# Redesigning a nanobody against a DUF3168 domain-containing protein

Target, a DUF3168 domain-containing protein: MDPQQEIFTELRARLLRLFPNSVYDGALPDASTPYPFLYLGESTADDDANKSAVFGEVTQSVHVWMADVKKRGTLSSMMLDVKKVARAINRTKNFQWQVSGIHQTILPDKTTKTPLLHGVVEMTFSFS

Starting nanobody, numbered sequentially along the chain: EVQLVESGGGLVQAGGSLRLSCVASGITLKHRILAWYRQPPGNERDWVATIDGRLKIYADSVKGRFTVSRDNAKNTLYLQMNSLEPEDTATYYCWDLRTDIWGQGTLVTVSS

Predicted structure:
Amino acid sequence: MDPQQEIFTELRARLLRLFPNSVYDGALPDASTPYPFLYLGESTADDDANKSAVFGEVTQSVHVWMADVKKRGTLSSMMLDVKKVARAINRTKNFQWQVSGIHQTILPDKTTKTPLLHGVVEMTFSFS
Amino acid sequence: EVQLVESGGGLVQAGGSLRLSCVASGITLKHRILAWYRQPPGNERDWVATIDGRLKIYADSVKGRFTVSRDNAKNTLYLQMNSLEPEDTATYYCWDLRTDIWGQGTLVTVSS
Repeated sequence: MDPQQEIFTELRARLLRLFPNSVYDGALPDASTPYPFLYLGESTADDDANKSAVFGEVTQSVHVWMADVKKRGTLSSMMLDVKKVARAINRTKNFQWQVSGIHQTILPDKTTKTPLLHGVVEMTFSFS
Repeated sequence: EVQLVESGGGLVQAGGSLRLSCVASGITLKHRILAWYRQPPGNERDWVATIDGRLKIYADSVKGRFTVSRDNAKNTLYLQMNSLEPEDTATYYCWDLRTDIWGQGTLVTVSS
């Protein structure tokens, strides 16, 4: 199985254990989907031009949606859980893994009447 | 060296349209999470739009009027702005999540 599929499958499975029935991928879930939920975004396998690694890296985004703009602390806690789950993945069937980078933001529209908060966590997994 | 350079700003009457461009050098924009922000005069920088692959999301204040897109062949991020209002007057910035680098900004002025 290719490394991109292995890490995606493992991450998804671990997130579903923490957030049952709340993890989506592929098409965005419909408007009736209960908040909060997680969405696994774009996944790419990359060769870094500055690397001579034996194997490579996989980059995966996780989006977290929260219906209550007053619950930024709860959103931050969910994002920390995502990062903790990712860092705990050391091995899948064919590969060893290490998180080599994490970038994140919270996308509030302070002037908006939107009821939503949106967190983004982009994680890079190095494999060997 | 990574650089993001915005262009396409200017003076436009309310109801008009502009397309902003953000050309990247030193990085490839394909597969990146990218965003547009704007800073109205005398105010804080506000989020406008984000693109992550096929996912495009917008601040409520611009939904239906603005469209974010990316041309990977030109290594360029775009913001199409339609039905412009005086409240859209701001300096617009593009931003790359992975590098946390901002462009220098392009000024959009919407006159009534």

All structures and changes in binding described here were computational predictions, not laboratory measurements.

## The CDRs and the target's strands

The first design, D52N+I57L, was predicted to bind more weakly than the starting nanobody. In CDR2, Asp52 had hydrogen-bonded to target Ser61 and His63, while Ile57 had rested against target Trp65 and His118. Asn removed a negative charge near target Glu42, but the variant had no reliable pose to show which change was costly.

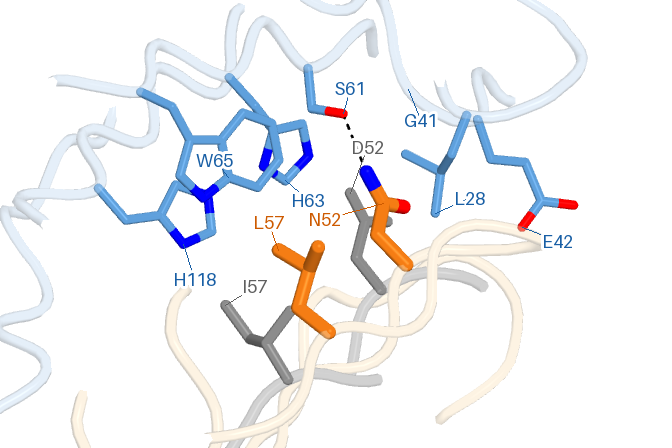
D52N+I57L, with old side chains in gray, new ones in orange and target residues, including Ser61, His63 and Trp65, in blue. Each close-up shows one of several predicted models, with close polar atoms joined by dashes; the text counts only contacts that most of the models share.

I33Q+L55P also came out behind the start in the prediction. Binder Ile33 had touched target Glu122, and binder Leu55 had lain against target Leu28 and His63. The new complex was uncertain, so lost hydrophobic packing and a proline-distorted CDR2 were only possible explanations.

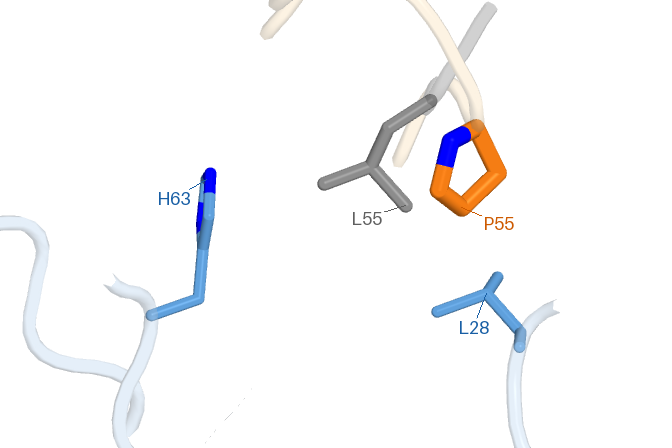
L55P laid onto the earlier pose, beside target Leu28 and His63.

With D100S, predicted affinity increased greatly, and this design became the running best. Neither Asp nor Ser at this CDR3 position held a steady target contact. Elsewhere, the backbone of binder Asp60 gained a hydrogen bond to target Thr111, while binder His31 lost its bond to target Glu42 and binder Ile57 left target His118. These shifts did not explain so large a gain.

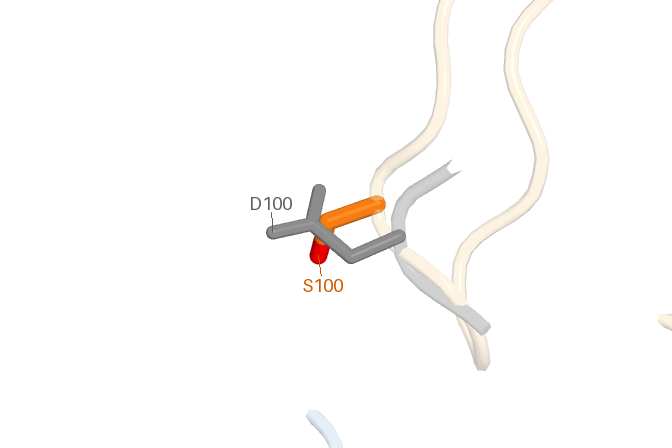
D100S, with no target residue near enough to draw.

Adding T50M+D52E was expected to enhance affinity, and both changes were carried forward. In CDR2, Thr50 had touched target Leu107, and Met50 reached target His63 as well. Glu52 kept the hydrogen bonds to target Ser61 and His63 and added one to the backbone of target Glu42, despite their like charges. Binder His31 and Gly53 also regained bonds to that glutamate. Longer side chains may have bridged the gap better, though neither was tested alone.

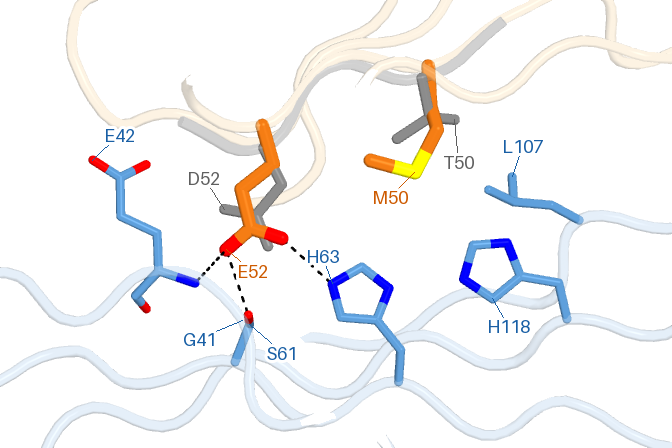
T50M+D52E among target Glu42, Ser61, His63 and Leu107.

## CDR2 and the target's loops

A59Y left predicted affinity about the same and was not kept. Binder Ala59 had only grazed target Asp109, whereas Tyr59 leaned on target Asp109 and Thr111. Framework Trp47 gained a hydrogen bond to the backbone of target Pro108, but binder Ser61 lost its hold on target Thr111, so gains and losses may have cancelled.

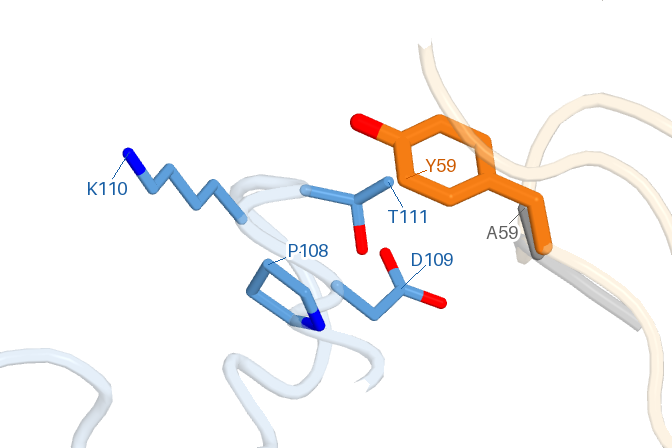
A59Y beside target Pro108, Asp109, Lys110 and Thr111.

G53Q+L55R was predicted to bind far worse than the running best. The backbone of binder Gly53 had hydrogen-bonded to target Glu42, and binder Leu55 had met target Leu28. No dependable pose emerged. Replacing glycine may have strained the loop, and a charged arginine may have been a poor partner for the target's leucine.

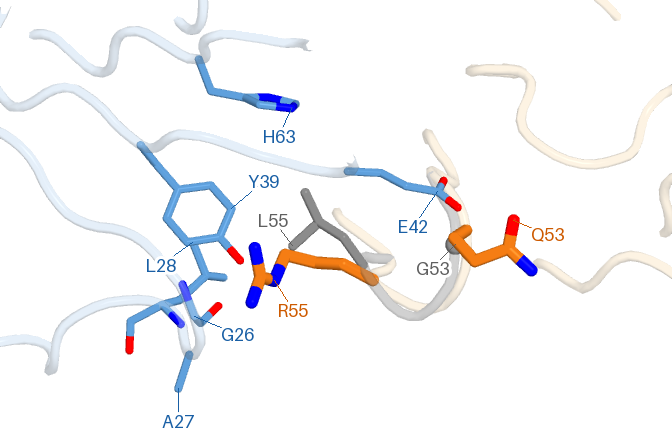
G53Q+L55R laid onto the earlier pose, near target Leu28, Tyr39 and Glu42.

## Around target His103 and Glu122

Predicted affinity decreased sharply with L97F. In CDR3, Leu97 had lain along target His103, Gln104 and Thr105. Phe97 kept those contacts, reached target Val120 and Glu122, and made a backbone hydrogen bond to His103. However, binder Ile33 lost target Glu122, and binder Trp47 and Met50 both lost target Leu107. The larger ring seemed to gain its contacts at the expense of packing elsewhere.

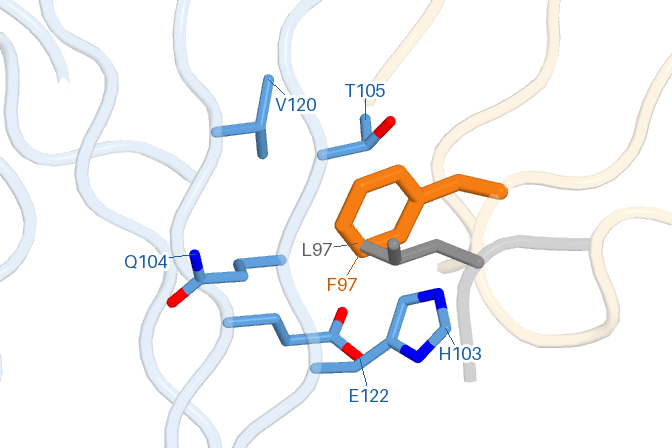
L97F with target His103, Gln104, Thr105, Val120 and Glu122.

I33F+R98Q came out far behind the running best in the prediction. Binder Phe33 touched target His63, Leu107 and Val120 instead of Glu122, apparently displacing binder Met50 from the first two. Binder Gln98 retained the contacts with target His103 but could not replace the arginine's salt bridge to Glu122. Either crowding or the missing charge could have been responsible.

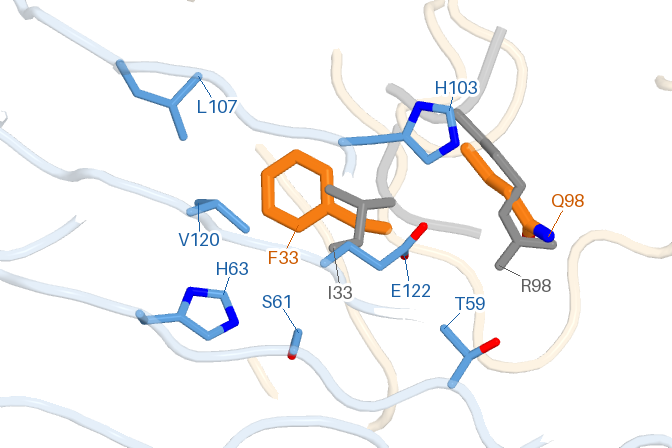
I33F+R98Q near target His63, His103, Leu107 and Glu122.

A59S+L97H was expected to reduce affinity greatly. Binder Ser59, like alanine, only skimmed the target loop around Asp109. Binder His97 reached target Val120 but gave up the leucine's contact with Thr105, and binder Ser61 came away from target Thr111. A polar ring may have suited the strand surface less well than leucine, although its effect was not isolated.

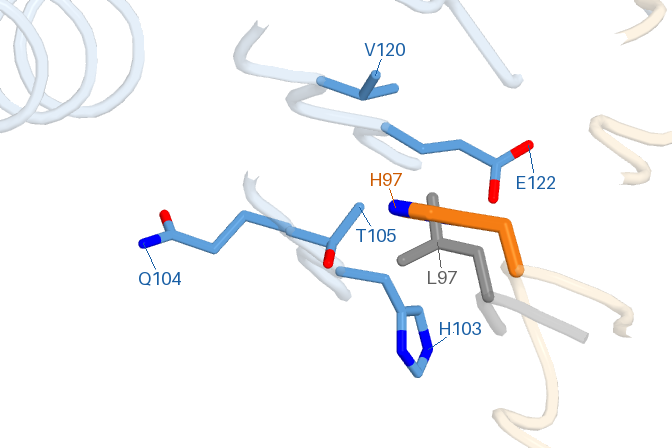
L97H beside target His103, Gln104, Thr105 and Val120.

## CDR2 and CDR3 across the target's face

E52L+I57L was predicted to bind much more weakly than the running best. Leucine could not supply the side-chain hydrogen bonds that binder Glu52 had made to target Glu42, Ser61 and His63. The second change altered the branching of the binder side chain that had touched target Trp65. Lost polar bonds were a plausible cause, but the complex was too uncertain to confirm it.

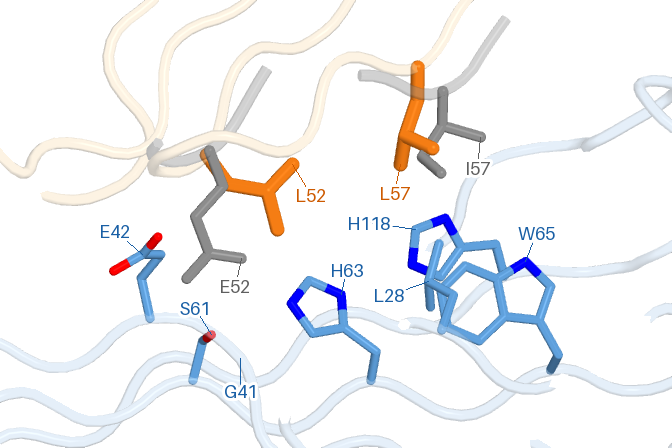
E52L+I57L near target Glu42, Ser61, His63 and Trp65.

For I33V+L97F, predicted affinity decreased steeply. The shorter binder Val33 had no lasting target contact, where isoleucine had met target Glu122. Binder Phe97 again extended to target Val120 and Glu122, and binder Trp47 and Met50 again lost target Leu107. Trimming position 33 was evidently not enough to accommodate the ring.

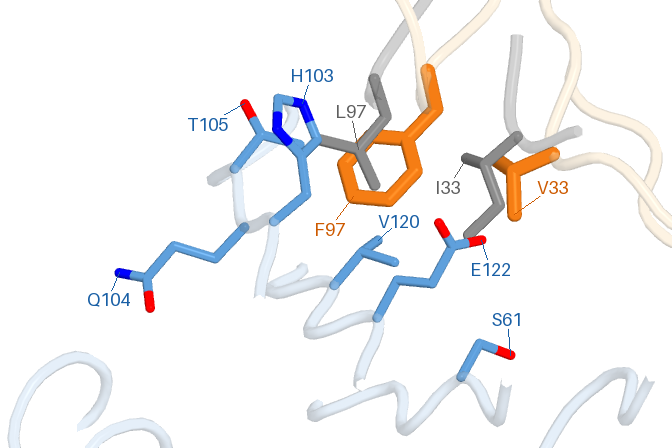
I33V+L97F with target His103, Thr105, Val120 and Glu122.

L55P+I57V came out far behind in the prediction. Binder Leu55 and Ile57 had covered target Leu28 and Trp65, respectively, and the variant could not be placed with confidence. Both replacements offered less hydrophobic reach, and proline also restricted the backbone, either of which might have loosened CDR2.

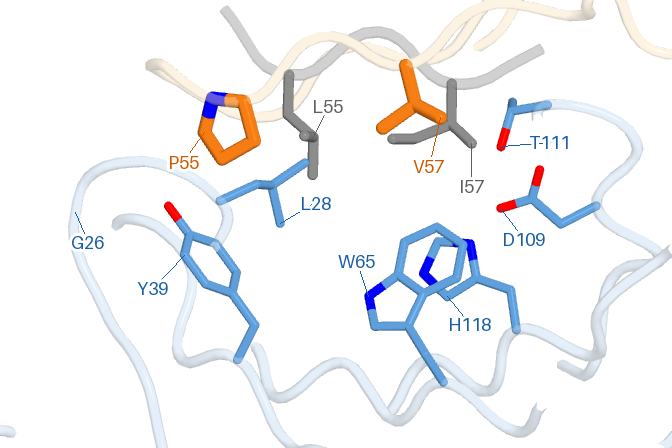
L55P+I57V laid onto the earlier pose, near target Leu28, Tyr39 and Trp65.

R54K+A59Y+L97F was predicted to bind more tightly and became the running best. Binder position 54 made no steady contact as either Arg or Lys. Where alanine had scarcely reached the target, Tyr59 hydrogen-bonded to the backbone of target Pro108 and lay against Asp109 and Lys110. Binder Phe97 made the same broad contacts as before. Binder Trp47 still left target Leu107, but now bonded to the Pro108 backbone and touched Thr111. Since A59Y alone had been neutral and L97F alone unfavorable, the changes appeared to cooperate, perhaps because a firmer grip on the loop supported the pose that Phe97 required.

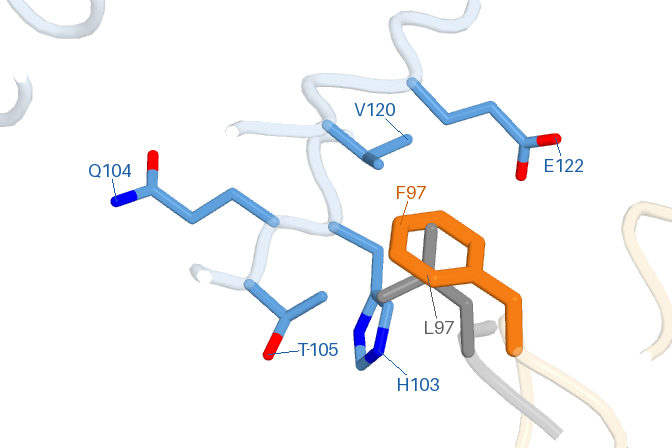
L97F against target His103, Gln104, Thr105, Val120 and Glu122.

## Target Glu42, Glu122 and the Pro108 loop

H31D+L55Y was predicted to bind far worse than the new running best. In CDR1, His31 had hydrogen-bonded to target Glu42 and touched Thr44, while binder Leu55 had nestled against target Leu28 and Tyr39. With no trustworthy pose, repulsion between Asp31 and the target glutamate, or crowding by the new tyrosine, could only be inferred.

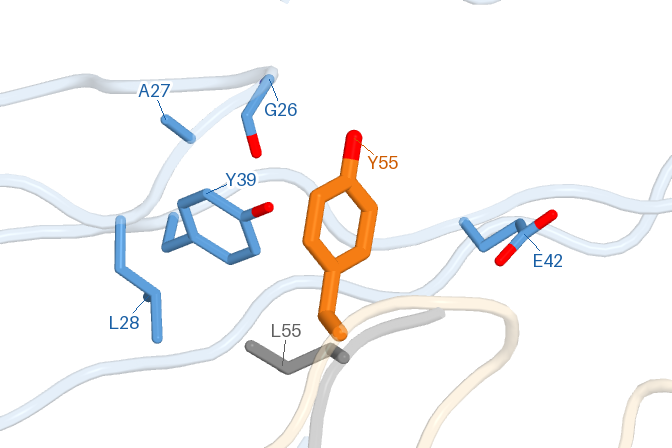
L55Y near target Leu28, Tyr39 and Glu42.

R98Q alone was expected to reduce affinity sharply. Binder Arg98 had formed a salt bridge with target Glu122, and with neutral glutamine the nanobody found no convincing position. This single change suggested that the charge pair was an important anchor.

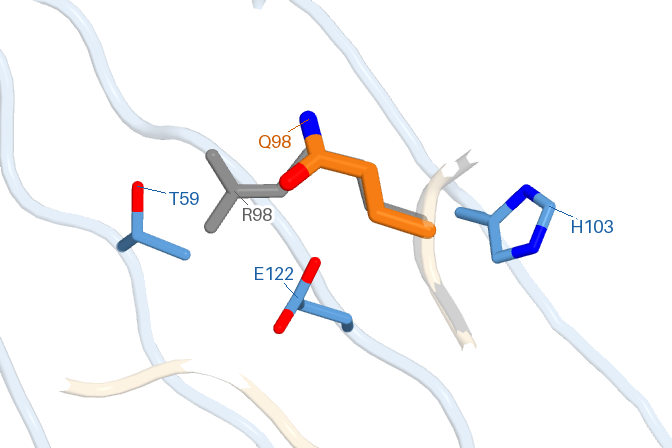
R98Q beside target Thr59, His103 and Glu122.

The reversion Y59A came out far behind in the prediction. Binder Ala59 merely brushed target Thr111, lacking the tyrosine's packing and its bond to target Pro108. Binder Trp47 lost its own bond to Pro108, and binder Asp60 lost a backbone hydrogen bond with target Lys110 and a salt bridge with Lys113. With Lys54 and Phe97 present, the once dispensable tyrosine seemed to organize this whole patch.

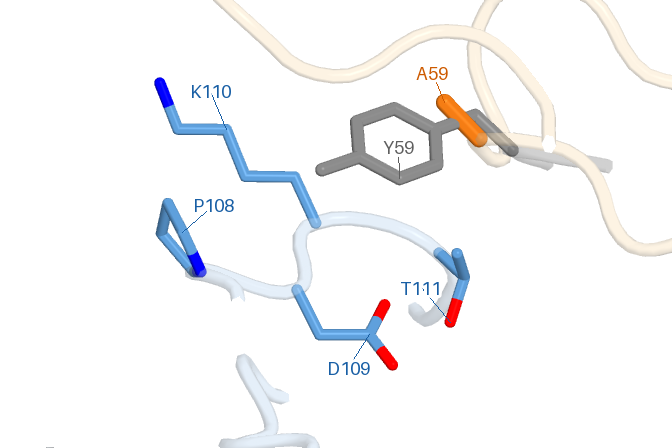
Y59A beside target Pro108, Asp109, Lys110 and Thr111.

## The whole interface

The best design overall carried T50M+D52E+R54K+A59Y+L97F+D100S and was predicted to bind far more tightly than the start, with a confidently modelled interface.

Final sequence: EVQLVESGGGLVQAGGSLRLSCVASGITLKHRILAWYRQPPGNERDWVAMIEGKLKIYYDSVKGRFTVSRDNAKNTLYLQMNSLEPEDTATYYCWDFRTSIWGQGTLVTVSS

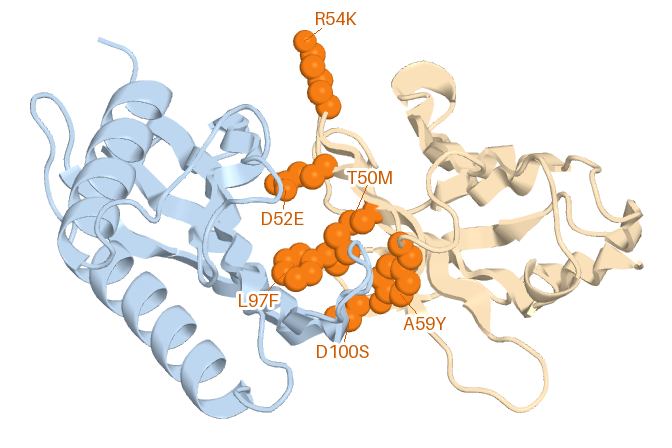
The final complex, with the target in pale blue, the binder in pale orange and side chains that differ from the start as orange spheres.

On the CDR3 side, the predictions favored a positive Arg98 opposite target Glu122, and a small, neutral Ser100, which hydrogen-bonded to target His103 in the final model. They favored Phe97 on the strands only in the company of Lys54 and Tyr59, whose ring and hydroxyl suited the target's Pro108 loop. The separate contributions of binder Lys54 and Met50 remained unknown.

Elsewhere, the favored binder offered hydrogen bonds from His31 to target Glu42 and from Glu52 to target Glu42, Ser61 and His63. It kept glycine at 53 and aliphatic side chains at 33, 55 and 57, although the evidence for all these positions came from paired changes. The predictions argued against neutralizing Arg98 or introducing a ring at 97 without Tyr59 and, less certainly, against an acid at 31, a neutral residue at 52, or proline, arginine or tyrosine at 55.